A phenylalanine followed by proline, valine and proline forms a nonpolar stretch of loop on the target, a bacterial hypoxanthine phosphoribosyltransferase. The site takes in this loop, neighboring strands and several charged side chains.

Target sequence: MISKDIQKVLISEDQIEERCEELAKEIENDYNAKGEIPIIVGLLKGSVPFMAELIKRFTFACEIDFMSVSSYDGTESIGDVRIDKDMDLSCKGRSVLIVEDIVDTGRTLKEVKKLLLRKGAKDVKVVSLLDKPERRVVDIEAEYTGFPVPNEFVVGYGLDYNQKYRNLPYIGILKPEVYQ

Starting minibinder, 71 residues: MTEPELARFLRNAAALPLSLVAYVLDRALDDGGRGVTAESMERLRDRARSASEEDREAVERILERWREANR

Co-folded model of the target and the binder:
Amino acid sequence: MISKDIQKVLISEDQIEERCEELAKEIENDYNAKGEIPIIVGLLKGSVPFMAELIKRFTFACEIDFMSVSSYDGTESIGDVRIDKDMDLSCKGRSVLIVEDIVDTGRTLKEVKKLLLRKGAKDVKVVSLLDKPERRVVDIEAEYTGFPVPNEFVVGYGLDYNQKYRNLPYIGILKPEVYQ
Amino acid sequence: MTEPELARFLRNAAALPLSLVAYVLDRALDDGGRGVTAESMERLRDRARSASEEDREAVERILERWREANR
Repeated sequence: MISKDIQKVLISEDQIEERCEELAKEIENDYNAKGEIPIIVGLLKGSVPFMAELIKRFTFACEIDFMSVSSYDGTESIGDVRIDKDMDLSCKGRSVLIVEDIVDTGRTLKEVKKLLLRKGAKDVKVVSLLDKPERRVVDIEAEYTGFPVPNEFVVGYGLDYNQKYRNLPYIGILKPEVYQ
Repeated sequence: MTEPELARFLRNAAALPLSLVAYVLDRALDDGGRGVTAESMERLRDRARSASEEDREAVERILERWREANR
């Protein structure tokens, strides 16, 4: 039972669902005010649960797509990301809303926004379920955030440790003995 | 969490999950309680009244810690 590895539940399933309703209304109102409908782009794999919950609350006819990006394996490359899977749809002339599970350092967010703008996107905004501002290393913020979280090892609702725990329906703190 | 970061967190805390707010305040007490206010504890107590038994127990432990620290 993977829940045995959880020290504490910080954010319940019901709380996430309620926040998704609030976020979806806010986001859709903003896009309606501009007369636009964005392509919703999830960053694999962590965005999947949050994206699924969020998008079904929209009433405009949005398109959805996915991207997968990574940093260099085992070594660092300043400012670089590798595109493992790009969008299927063209973003040229389109507004894009990126869906993330968490923004901590902000590097991935900065690089993906830059890439999509270079590919001709009209506008790129980000919605993130979690925000970890204590970890920020670049001057960037998501336009929409679900919840701020402390600098703890959080898992669930898409967030993993060693590809596990993504299927937990809540956000919890992983017991230290699991990752030490 | 720095004292300014805690203050920013607390300004919006009424809209945040009780378990999250309680956890953050508990960790702030571990760090000497800088930035923890009587108002924040009063609000925590008030919200606990309608919370689950588990959340109420967690909040009661935090309130007791704070009262001892502020004797």

Every structure and binding effect described here is a computed prediction, not a measurement. At the start, binder F9 and L16 rest against target P148, binder P17 meets target F147, and the binder's second helix runs past target L10, P150 and E152. All mutations are in the binder.

The first variant combines E to T at position 5, S to P at 19, Y to V at 23 and I to V at 62. The calculation has no clear preference, so the start remains the running best. Hydrogen bonds from binder S19 to the target's L10 backbone and from binder Y23 to target E152 disappear. Possibly in compensation, position 5 no longer puts a negative charge beside target E134, and binder L20 and R27 gain packing on target V149 and E152, respectively. Position 62 makes no lasting contact.

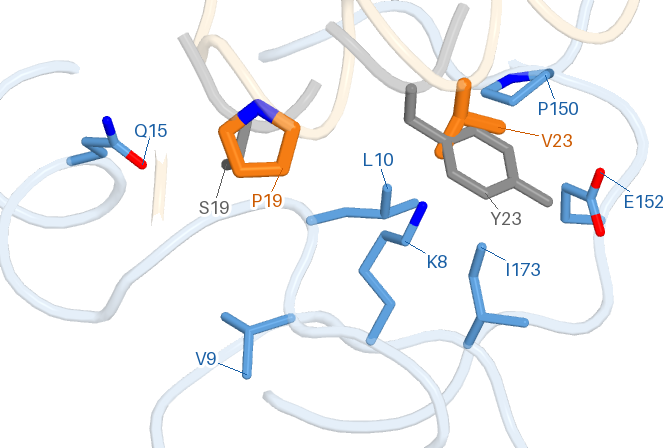
Y to V at position 23 and S to P at 19 near target K8, L10 and E152, with old side chains gray, new ones orange and target residues blue. Only one of the repeated predictions is pictured each time, with dashes for its possible hydrogen bonds; the text goes by what most predictions agree on, which may be fewer bonds.

Next come P to E at position 17 and R to Y at 27, a pair the calculation strongly disfavors. Binder P17, in the loop before the second helix, had packed against target I11, Q15 and F147, while binder R27 only grazed target E152. The variant cannot be placed reliably, and either mutation could be responsible.

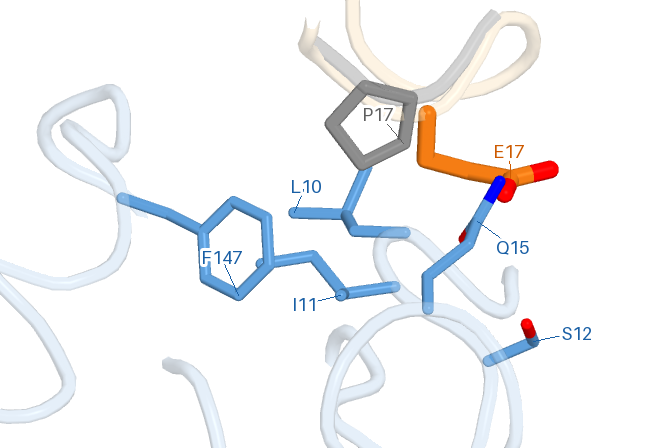
P to E at position 17, overlaid on the earlier pose beside target I11, Q15 and F147.

S to N at position 19 is neither favored nor disfavored. Asparagine keeps the hydrogen bond to the target's L10 backbone and adds one to target Q15, but the extra bond brings no evident benefit and the mutation is not kept.

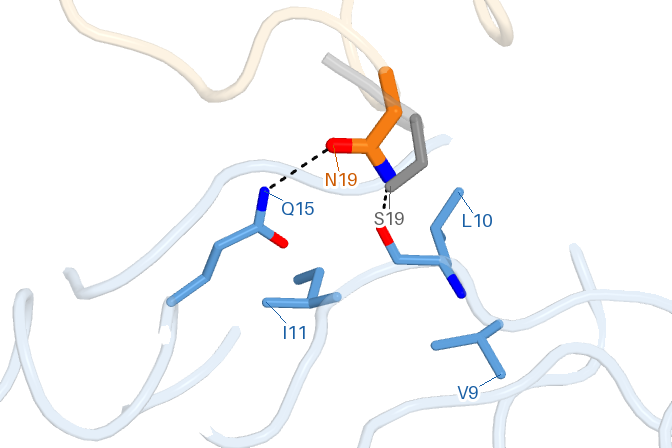
S to N at position 19, near target L10 and Q15.

P to M at position 17 is heavily disfavored. No dependable complex emerges, although methionine is also nonpolar. Proline's compact ring may fit against target I11 and F147, or hold the binder's loop in shape, as a flexible chain cannot.

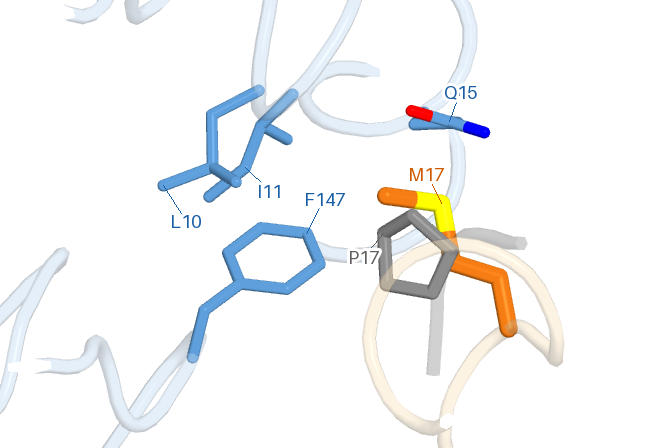
P to M at position 17, with target I11, Q15 and F147.

With P to L at position 17 and Y to F at 23, the variant is sharply disfavored. Its placement is uncertain. Phenylalanine lacks the hydroxyl for bonding to target E152, though the previous variant suggests that losing the proline could be enough.

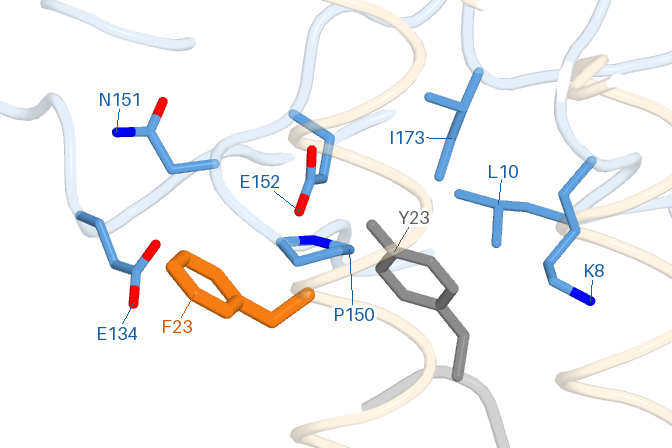
Y to F at position 23, overlaid on the earlier pose near target L10, E152 and I173.

L to N at position 16 comes with R to Q at 27, and the calculation disfavors them by a wide margin. Binder L16 had covered target P148, and a polar amide plausibly suits that ring less well. With two mutations and no trustworthy pose, the cause stays open.

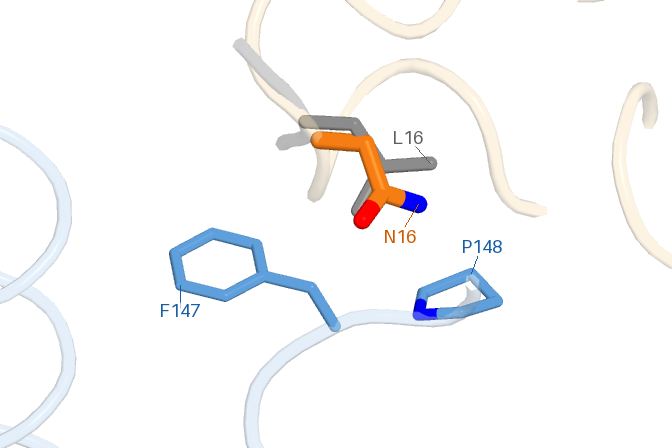
L to N at position 16, beside target F147 and P148.

E to M at position 5 with Y to V at 23 is favored and becomes the running best. Methionine packs against target P133 and E134 without glutamate's like charge. Valine gives up target P150 and the hydrogen bond to target E152, yet still touches target K8, L10, E152 and I173. Binder R8 gains a salt bridge to target E141, and binder L20 and R27 settle against target V149 and E152. The first variant also carried this valine, which hints at a role for methionine without isolating it.

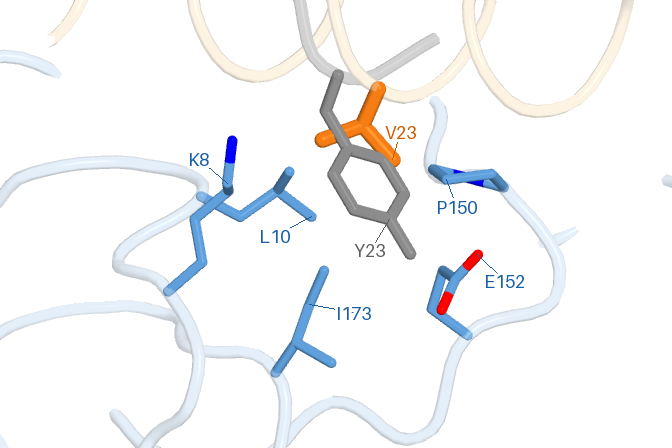
Y to V at position 23, among target K8, L10, E152 and I173.

The next variant carries R to Y at position 8 and F to N at 9. It is strongly disfavored, with no reliable pose. It removes both the charge paired with target E141 and the aromatic ring on target P148, and either loss may matter.

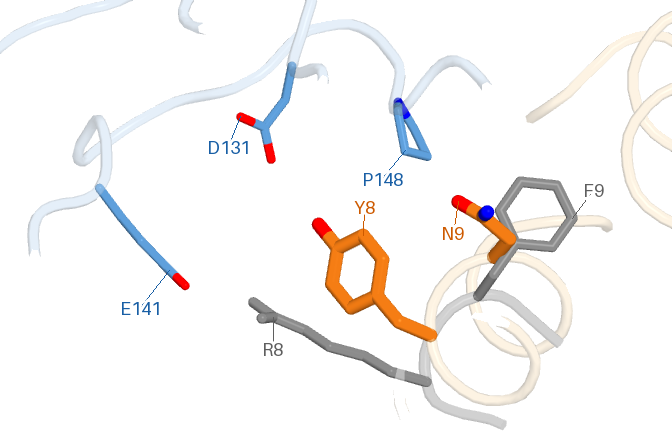
R to Y at position 8 and F to N at 9, overlaid on the earlier pose near target D131, E141 and P148.

M to K at position 5 is disfavored by the calculation. Lysine only brushes target P133 and E134, and binder R8 loses its bridge to target E141. Packing seems more useful here than an opposite charge near the target's glutamate.

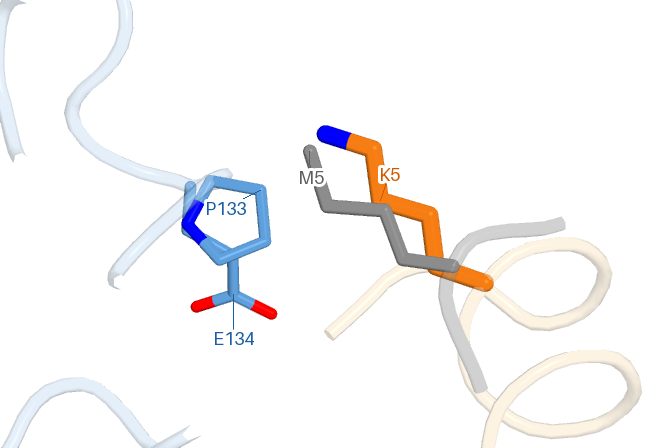
M to K at position 5, beside target P133 and E134.

Changing R to D at position 27 gives a heavily disfavored variant. In the running best, arginine lies against target E152 and forms a salt bridge with it. Aspartate puts a like charge there, probably turning attraction into repulsion. The bridge from binder R8 to target E141 also goes.

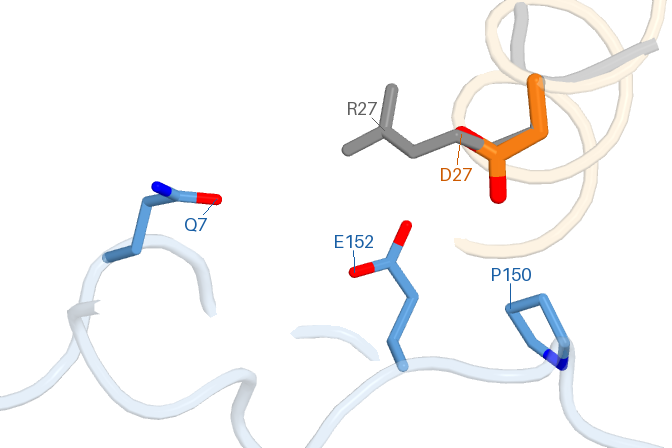
R to D at position 27, near target P150 and E152.

L to F at position 20 and V to Y at 23 are together sharply disfavored. Binder L20 had fitted against target L10 and V149, and now no convincing complex is found. Because the starting design accommodated the tyrosine, crowding by phenylalanine is the likelier explanation, though it is not tested alone.

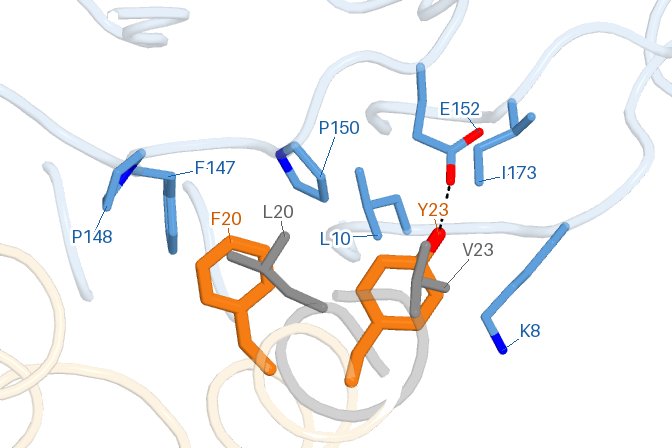
L to F at position 20 and V to Y at 23, with target L10, F147 and E152.

R to Y at position 27, now on its own, is disfavored by a large margin. The binder has no dependable placement. A neutral ring cannot replace the salt bridge to target E152, which suggests that positive charge matters here.

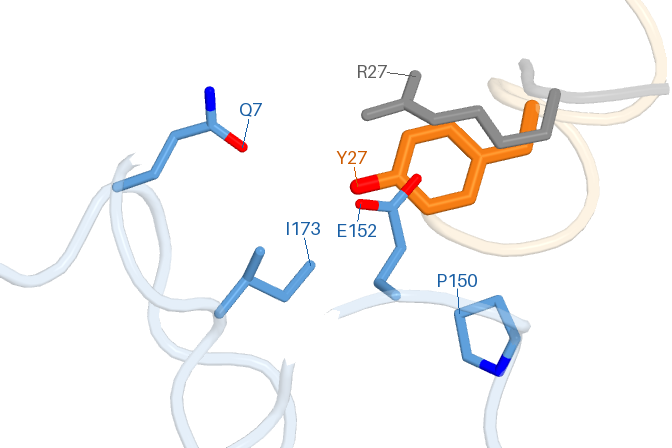
R to Y at position 27, near target P150, E152 and I173.

Four mutations arrive together: A to D at position 14, A to K at 15, S to R at 19 and V to I at 24. The calculation favors the set, and all four enter the running best. Binder R19 hydrogen-bonds to the target's V9 backbone, where serine had been left with only glancing contact. Isoleucine keeps valine's contact with target P150, and positions 14 and 15 make no stable contact. Binder R8 adds a salt bridge to target D131 and packing on target P133, while nearing the like charge of target R136. Binder M1 loses a backbone hydrogen bond to target E134, and binder V23 leaves target K8. No single mutation can take the credit.

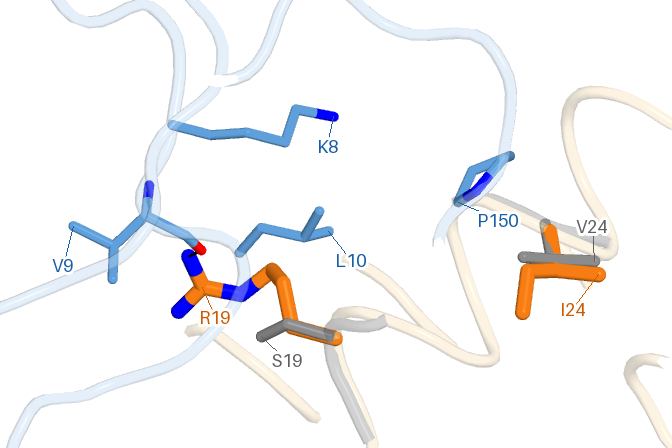
S to R at position 19 and V to I at 24, with target V9, L10 and P150.

R to F at position 8 is strongly disfavored. Arginine had bridged target D131 and E141, and with phenylalanine the pose becomes uncertain, presumably because a nonpolar ring cannot pair with either carboxylate.

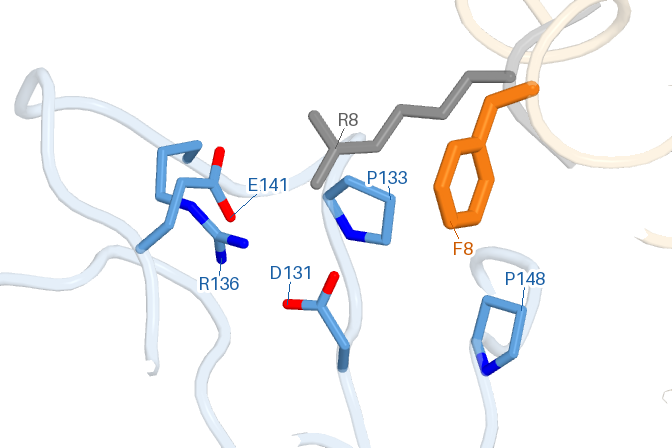
R to F at position 8, overlaid on the earlier pose near target D131, P133 and E141.

A to E at position 58 is favored and joins the running best. Alanine, on the fourth helix, had no persistent contact, whereas glutamate reaches target K8. That new salt bridge probably explains the gain, even as binder P17 loses touch with target I11.

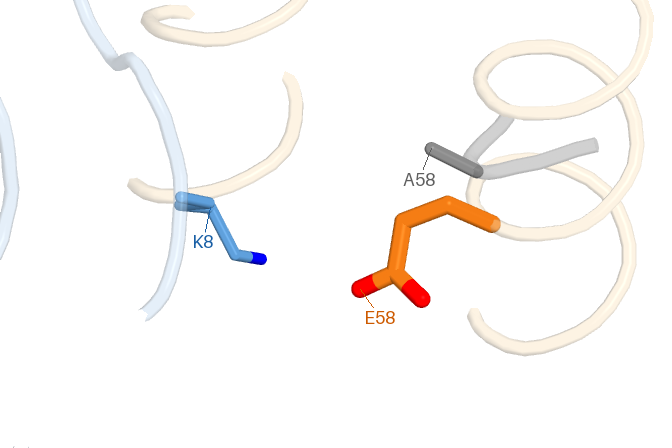
A to E at position 58, with target K8.

Another variant combines M to L at position 5, F to Y at 9, S to Y at 40 and A to L at 69. The calculation disfavors it. Leucine retains methionine's contacts, and positions 40 and 69 stay off the interface. Binder Y9 keeps most of the ring's packing and hydrogen-bonds to target E134 and the target's V149 backbone. Binder V23 and R27 gain contact with target P150, but the arginine stops packing on target E152, and binder R61 approaches the like charge of target K8. These mixed changes do not single out a cause.

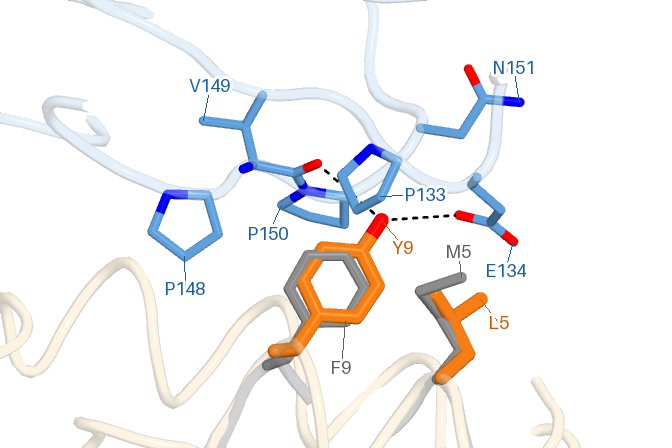
F to Y at position 9 and M to L at 5, near target P133, E134 and V149.

R to K at position 27 leaves the calculation indifferent, and arginine stays. Lysine preserves the packing and salt bridge with target E152 and adds target P150, while binder V23 slips off target E152. Either positive side chain appears to serve.

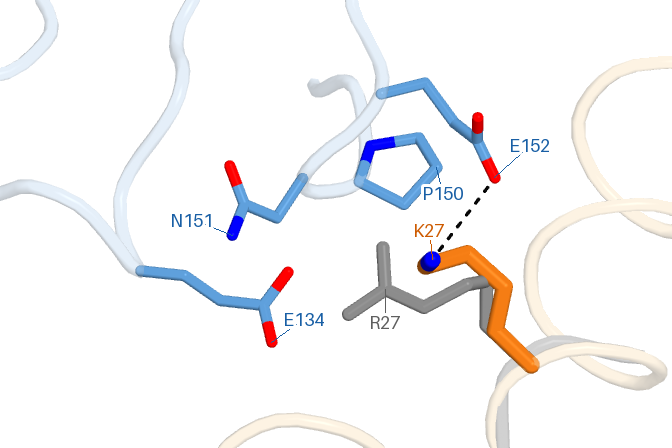
R to K at position 27, beside target P150 and E152.

The overall best carries binder M5, D14, K15, R19, V23, I24 and E58. The calculation strongly favors it over the start and models its interface with confidence.

Final sequence: MTEPMLARFLRNADKLPLRLVAVILDRALDDGGRGVTAESMERLRDRARSASEEDREEVERILERWREANR

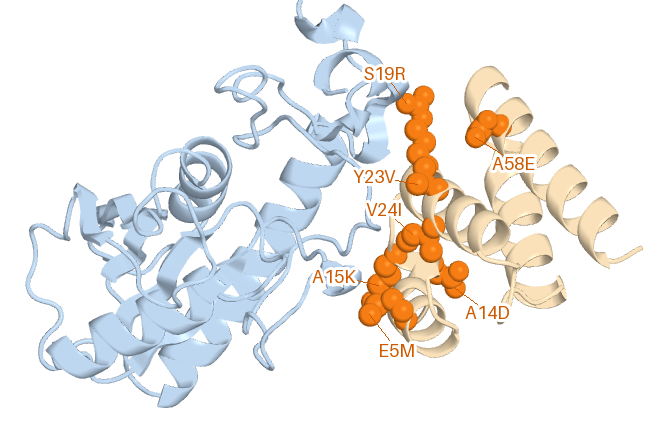
The final complex, with the target pale blue, the binder pale orange and side chains that differ from the start as orange spheres.

Against this target, the predictions favor a nonpolar center. Binder F9, L16, P17, L20 and I24 cover the target's F147 to P150 loop, binder V23 meets target L10 and I173, and an uncharged binder M5 lies against target P133 and E134. Around that center they favor complementary charges: arginine at position 8 for target D131 and E141, arginine or lysine at 27 for target E152, and glutamate at 58 for target K8. Position 19 accepts several polar side chains that reach the target's strand backbone.

The predictions argue against replacing binder P17, removing the positive charge at 8 or 27, or putting lysine at 5. Asparagine at 9 or 16 and phenylalanine at 20 are also suspect, though each appears only in combination. Extra hydrogen bonds do not by themselves ensure better predicted binding.